User: The target is a glutaredoxin domain-containing protein from Mortierellaceae.

Target sequence: MIDTNRIMVFSKTYCPYSAGAKKLLKSYTNDFKVLEVDLEEDGDNIKKVLTRITNGHSTYPSIFFNGESIGGKDKLQAMEDRAELKSRLESLGVSMVQ

Starting nanobody, numbered sequentially: QVKLEESGGGLVQAGRSLRLSCAASEHILEIFNMGWFRQAPGKERESVAVINWRFGDTSYADSVKGRFTISRDNAKKTLYLQMNSLKPEDTAVYYCAARLFGRRRFDSWGQGTQVTVSS

Here is the predicted structure of the unmutated complex.
């Protein structure tokens, strides 16, 4: 089965947690897509949708692996701290940088 | 579930083109990816093309690369498949499908539209 956009990060340009999440992901892969919600005309609607589809995650970053919410920066960092992030990213089939 | 309705199928000569459309309604904001799938007689259903609804990034099966183009119009809530240089082996029922955030597979499907390519 073919697929696309396996990693999506909803972000705000001024948010240090969003910046940290992007930096951590970039240490493993460039194969992720970022939407800077504060630059979008429909940003308020995006926030409402994100909150609904994640059952209450209303802060940034909001991170999705293969369409599934994994939460924000703290959850991403926890995967890294458990030495699980690299293997989880590899399982998504994204291009890795090493 | 997303309600999906395909149109644009038919009988067409090899080498010619056809454009499929898929109207989507309900739960549109929850769509992660949409795609076109096809099933030829006696064969398993296969993915043809996938598009990310928000970003528009696409992916294609090798058998259709360079000939088929998937696209969408968010304002019209419509998915398209432009099929150029059609071959008899493209003959199949074509299905529009949606995969919502939080789902592991495409689980919203249209009824299908027949495409028949004659030599």
């Amino acid at each position: 089965m073919i697929d696309t956009n396996r990693i999506m990060v909803f972000s705000k340009t001024y948010c240090p947690y969003s910046a940290g999440a992007k930096k951590l992901l970039k240490s493993y892969t460039n194969d992720f897509k970022v939407l800077e919600v504060d630059l979008e005309e429909d940003g308020d609607n995006i926030k409402k949708v994100l909150t609904r589809i994640t059952n209450g995650h209303s802060t940034y970053p909001s991170i999705f692996f293969n369409g599934e919410s994994i939460g924000g920066k703290d959850k991403l960092q926890a995967m890294e701290d458990r030495a699980e992030l690299k293997s989880r990213l590899e399982s998504l089939g994204v291009s890795m940088v090493q | 579930q997303v309600k999906l309705e395909e149109s644009g199928g038919g009988l067409v000569q090899a080498g010619r083109s056809l454009r499929l459309s898929c109207a989507a309604s309900e739960h549109i904001l929850e769509i992660f990816n949409m795609g076109w799938f096809r099933q030829a007689p006696g064969k398993e259903r296969e993915s043809v093309a996938v598009i990310n609804w928000r970003f528009g990034d696409t992916s294609y099966a090798d058998s259709v690369k360079g000939r088929f183009t998937i696209s969408r119009d968010n304002a019209k809530k419509t998915l398209y498949l432009q099929m150029n240089s059609l071959k008899p082996e493209d003959t199949a029922v074509y299905y529009c499908a949606a995969r919502l955030f939080g789902r592991r597979r495409f689980d919203s499907w249209g009824q299908g539209t027949q495409v028949t390519v004659s030599s």

Advisor: All structures and effects described here are computed predictions, unverified by measurement.

User: Is the binder's R99N variant a gain or a loss for binding?

Advisor: A predicted loss. Arg99, in CDR3, forms a salt bridge with target Asp3 and hydrogen bonds with target Asn66. The shorter, neutral asparagine holds no steady contact, suggesting that this site needs arginine's reach or charge.

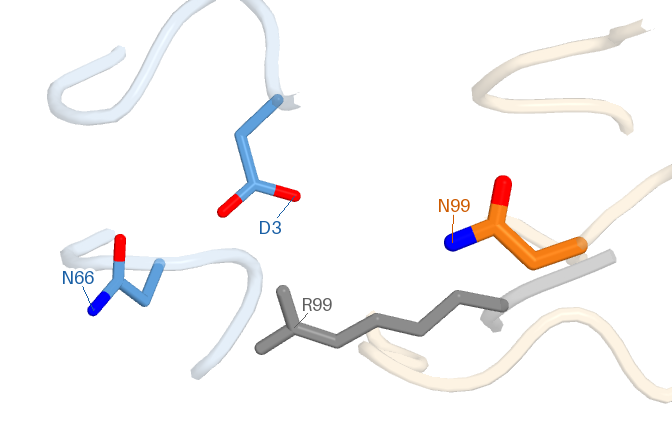
R99N near target Asp3 and Asn66, with the old side chain gray, the new one orange and target residues blue. Only one of the repeated predictions is pictured each time, with dashes for its possible hydrogen bonds; only those that persist from model to model count as bonds in the text.

User: Do F55Y, G102T and F106W together sacrifice binding strength?

Advisor: Yes, predicted strength falls sharply, and no reliable pose emerges. In the parent sequence, CDR2's Phe55 lies against target Met8, Lys33, Val34 and Leu35. In CDR3, Gly102 hydrogen bonds backbone to backbone with target Gly67, while Phe106 has no lasting contact. Threonine might crowd that close approach, but no substitution is isolated.

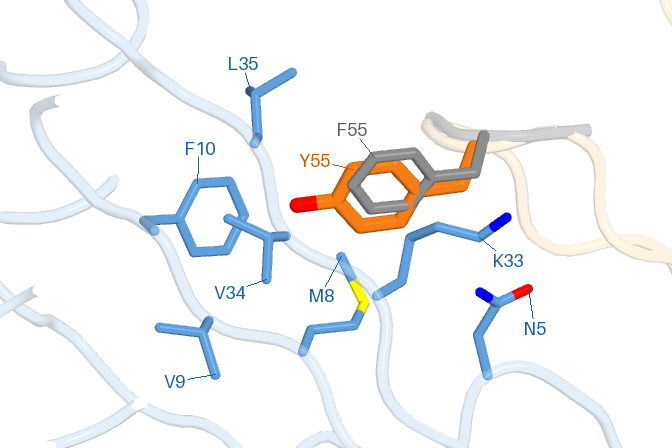
F55Y, laid onto the parent's pose, near target Met8 and Lys33 to Leu35.

User: Does F55W outperform the parent sequence?

Advisor: No, it is predicted to underperform. Tryptophan keeps target Met8 and Leu35 but loses Lys33 and Val34, so the larger ring seems to fit these strands less well.

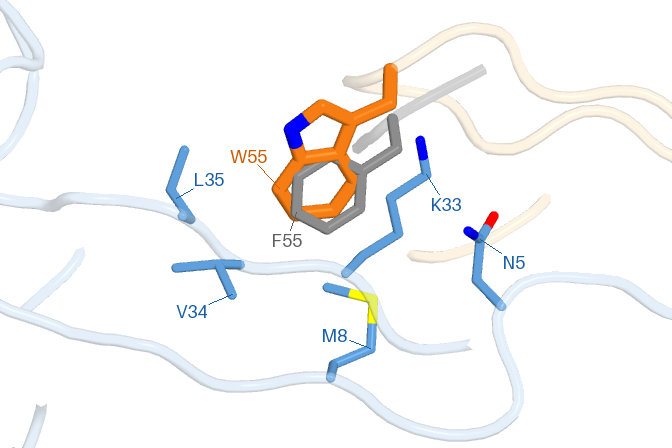
F55W near target Met8 and Lys33 to Leu35.

User: Should N33L with F55I and R103I be considered a gain-of-binding variant?

Advisor: Yes, it gains predicted binding and becomes the parent sequence. In CDR1, Leu33 only grazes target Thr4, giving up asparagine's hydrogen bonds to Asp3 and Thr4. Ile55 retains just target Met8 and Lys33, and CDR3's Ile103 loses a faint touch on target Asn66. Binder Asn52 gains a hydrogen bond to target Asn5, but it also does so with F55W, so the contacts leave the gain unexplained.

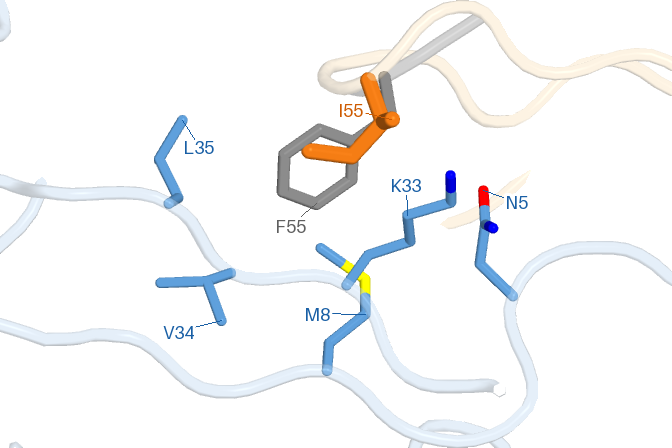
F55I near target Met8 and Lys33 to Leu35.

User: Suppose I55F were present. Would this become a poorer binder?

Advisor: Yes, a far poorer one in the prediction, with no trustworthy pose. Ile55's packing against target Met8 and Lys33 cannot explain this. Phenylalanine works in the starting design, so its fit apparently depends on Leu33, Ile103 or both.

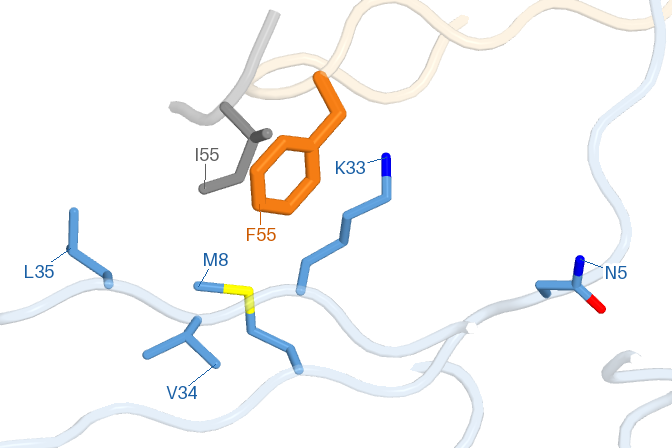
I55F near target Met8 and Lys33 to Leu35.

User: Do I51N, N52F and D57L leave binding unchanged?

Advisor: No, predicted binding drops steeply, and the pose is uncertain. In the parent's CDR2, Ile51 brushes target Thr4, Asn52 and Asp57 hydrogen bond to target Asn5, and Asp57 pairs with target Lys33. Hydrophobic replacements at 52 and 57 cannot supply those bonds, though I51N may also contribute.

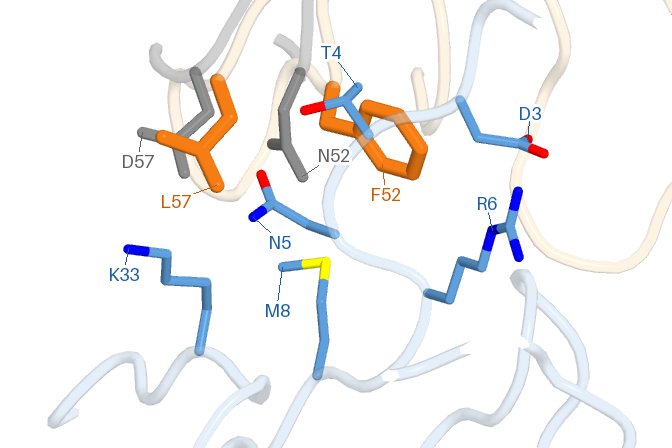
N52F and D57L, laid onto the parent's pose, near target Asn5 and Lys33.

User: Is I28M a gain or a loss?

Advisor: Seemingly a large loss, with no dependable pose predicted. Ile28, in CDR1, has no steady hold on the target, so the contacts offer no explanation.

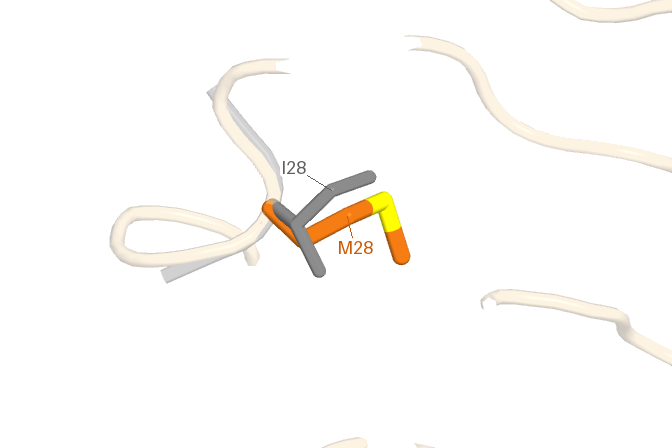
I28M, laid onto the parent's pose, with no target residue close enough to draw.

User: Does V50T sacrifice binding strength?

Advisor: Yes, a great deal of predicted strength, and the binder cannot be placed with confidence. Val50, in CDR2, rests against target Ile2. Threonine has a similar shape but swaps a methyl for a hydroxyl, which probably suits that hydrophobic partner poorly.

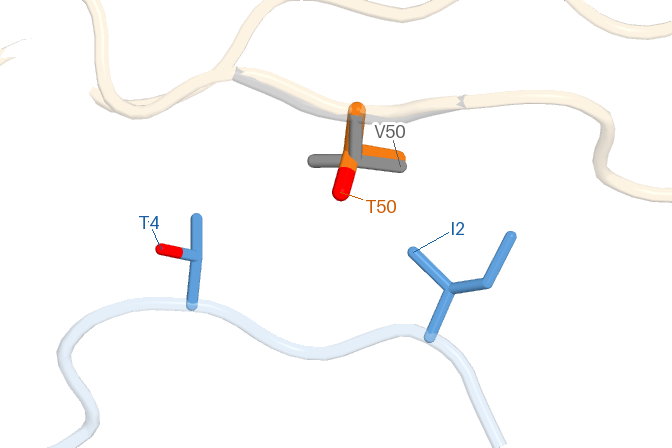
V50T, laid onto the parent's pose, near target Ile2 and Thr4.

User: Does R54Y with I55F outperform the parent sequence?

Advisor: Yes, it is predicted to outperform, and both substitutions carry forward. Arg54, in CDR2, contacts target Leu35 and Ile46 and forms a salt bridge with Asp42. Tyrosine instead covers target Met8, Phe10 and Leu35, while Phe55 adds Asn5, Val34 and Leu35 to isoleucine's contacts. Since I55F alone fares badly, Tyr54 makes the difference, plausibly because a ring suits this hydrophobic patch.

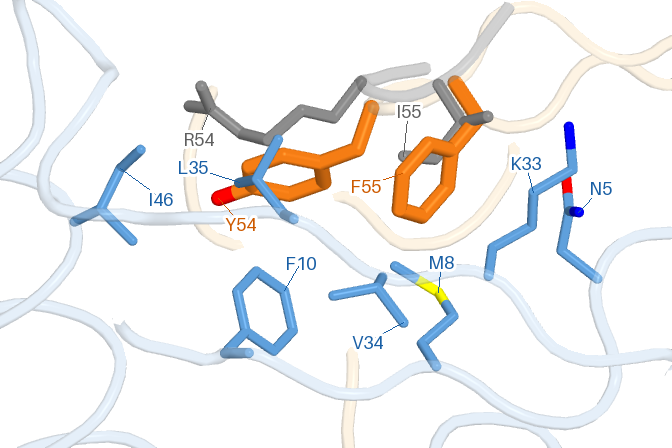
R54Y and I55F near target Met8, Phe10 and Leu35.

User: Should N52S with F55W be considered a gain-of-binding variant?

Advisor: No, it loses heavily in predicted binding. Ser52 drops asparagine's hydrogen bond to target Asn5. Trp55 also leaves Asn5, but gains target Phe10 and a hydrogen bond to Val34's backbone, while binder Tyr54 loses target Met8. The bulkier ring may displace its neighbor, though the two effects cannot be separated.

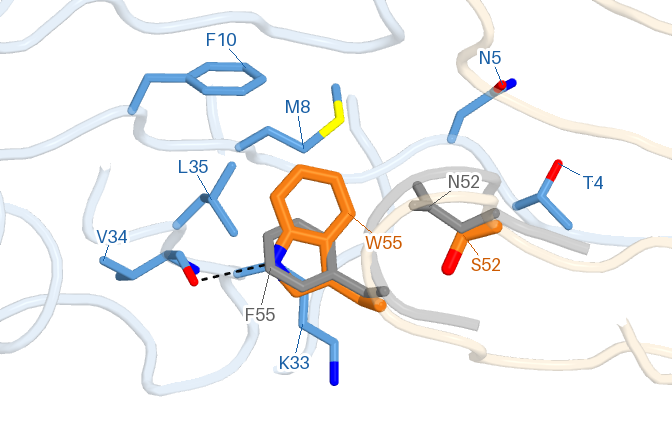
N52S and F55W near target Asn5, Phe10 and Val34.

User: Suppose I28M and N52G were present. Would this become a poorer binder?

Advisor: No, a better one by prediction, and it becomes the parent sequence. Met28 has no steady target contact. Gly52 gives up the hydrogen bond and only skims target Thr4 and Asn5, while binder Phe32 takes over packing against Asn5 from Phe55 and Asp57. Glycine may let the loop settle differently. I28M alone does badly in an earlier parent, but that difference in background leaves the credit uncertain.

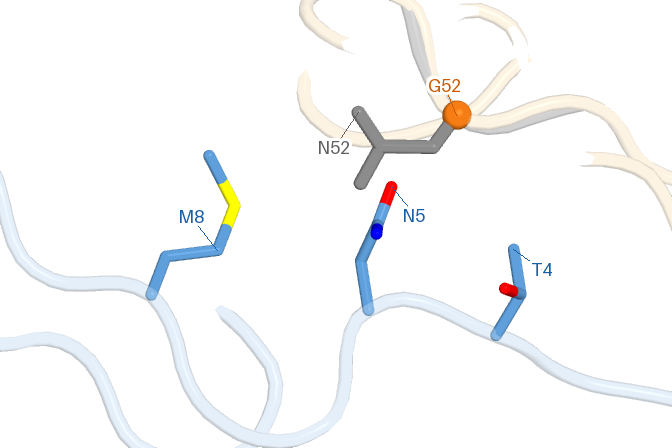
N52G near target Thr4, Asn5 and Met8.

User: Do G52L, F55E and R104K leave binding unchanged?

Advisor: No, predicted binding plunges, leaving no credible pose. Leucine adds bulk near target Thr4 and Asn5, and glutamate puts charge where Phe55 covers target Met8 and Leu35. Lysine keeps the charge of CDR3's Arg104 but may not reproduce its salt bridge with target Glu68. Any of these could be responsible.

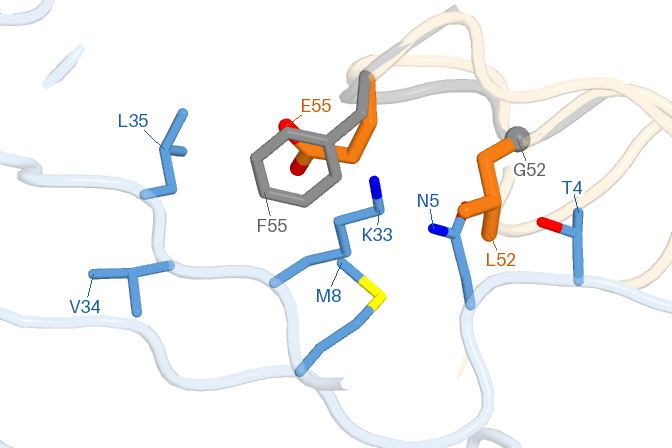
G52L and F55E, laid onto the parent's pose, near target Asn5, Met8 and Leu35.

User: Is G52T with Y54H a gain or a loss?

Advisor: A large predicted loss. Thr52 reaches target Arg6, but His54 keeps only target Phe10, losing Met8 and Leu35. Binder Arg99 also loses a hydrogen bond to target Asn66. The smaller, more polar ring may cover the patch poorly, though threonine could share the blame.

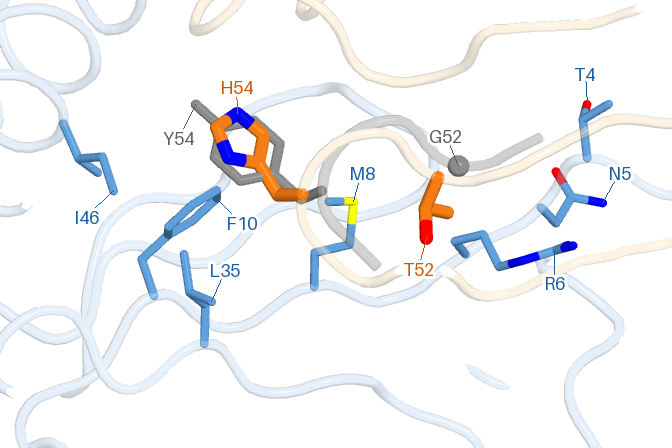
G52T and Y54H near target Arg6, Met8, Phe10 and Leu35.

User: Does Y54A sacrifice binding strength?

Advisor: Yes, predicted strength is greatly reduced. Alanine scarcely reaches target Met8 and leaves Phe10 and Leu35 altogether. Binder Leu29 and Ser47 also slip from target Ile46 and Ile2, respectively, suggesting that the ring steadies the wider interface.

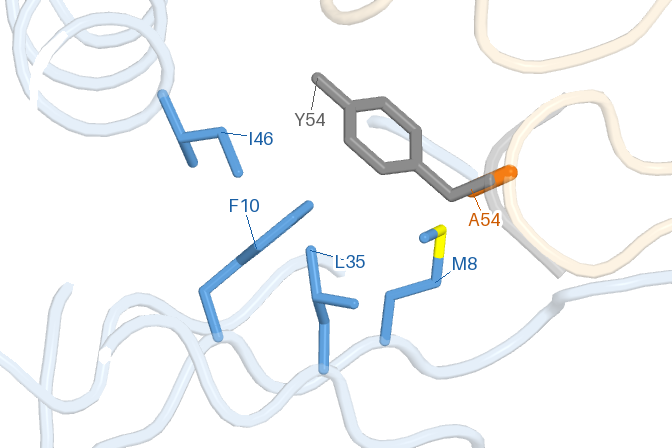
Y54A near target Met8, Phe10 and Leu35.

User: Does M34L outperform the parent sequence?

Advisor: Yes, it outperforms in the prediction and is kept. Neither side chain at this CDR1 position contacts the target steadily. However, binder Phe32 shifts from target Asn5 to Arg6, which also gains packing from Leu33 and a backbone hydrogen bond from Asp57. Leucine probably acts indirectly, repositioning its neighbors.

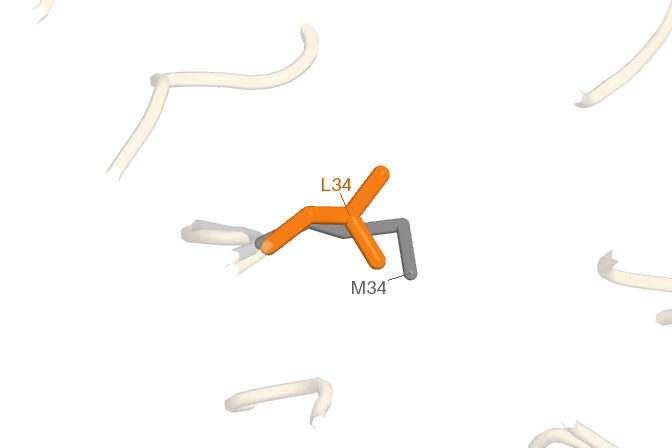
M34L, with no target residue close enough to draw.

User: Should F55Y with S59D be considered a gain-of-binding variant?

Advisor: No, it loses much predicted binding. Tyr55 keeps phenylalanine's contacts and adds hydrogen bonds to the backbone of target Val34 and Leu35. In CDR2, Asp59 retains serine's bond to target Asp3's backbone and touches Ile2, but loses the bond to Arg6. Binder Phe32 and Leu33 leave Arg6 too. That disruption, or placing an acid near Asp3, may outweigh the new bonds, but neither substitution is isolated.

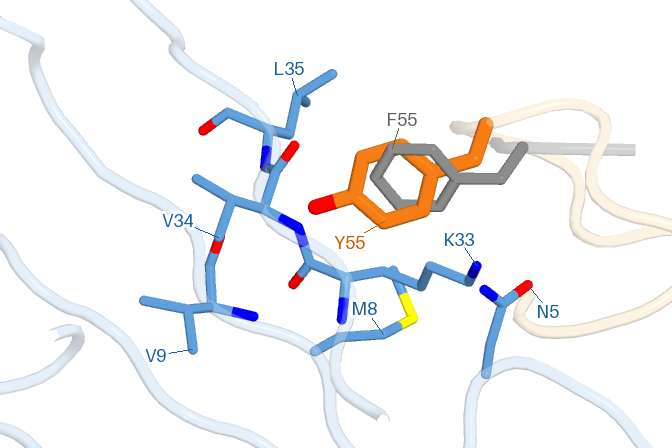
F55Y near target Met8, Val34 and Leu35.

User: Which design is best overall?

Advisor: The one carrying I28M, N33L, M34L, N52G, R54Y and R103I, with Phe55 restored. It has a confidently modelled interface and is predicted to bind far better than the start.

Final sequence: QVKLEESGGGLVQAGRSLRLSCAASEHMLEIFLLGWFRQAPGKERESVAVIGWYFGDTSYADSVKGRFTISRDNAKKTLYLQMNSLKPEDTAVYYCAARLFGIRRFDSWGQGTQVTVSS

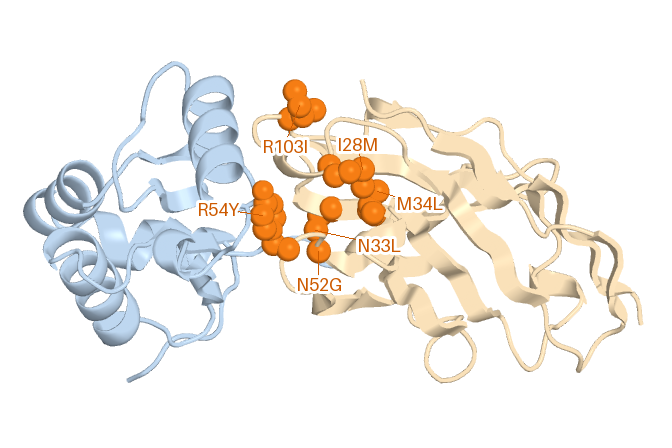
The final complex, with the target pale blue, the binder pale orange and side chains differing from the start as orange spheres.

User: What does this target want from a binder?

Advisor: The predictions favor aromatic cover for its hydrophobic strands: binder Tyr54 on target Met8, Phe10 and Leu35, with Phe55 beside it on Met8 and Lys33 to Leu35. Binder Phe32 and Phe101 also surround Met8, though neither is varied here.

Near the target's N-terminus, they favor nonpolar Val50 against Ile2, with binder Phe32, Leu33, Asp57 and Ser59 gathered around Arg6. Binder Arg99 supplies long-reaching hydrogen bonds to target Thr4 and Asn66, and Gly102 meets target Gly67 backbone to backbone. Leu34 appears to help indirectly, and Gly52 belongs to the best combination.

They disfavor alanine at 54, threonine at 50, asparagine at 99 and tryptophan at 55. Tyrosine or glutamate at 55, histidine at 54 and bulky residues at 52 are suspect, but appear only in combinations. Substitutions are best judged in context, since I55F and I28M each lower predicted binding alone yet appear in improved variants.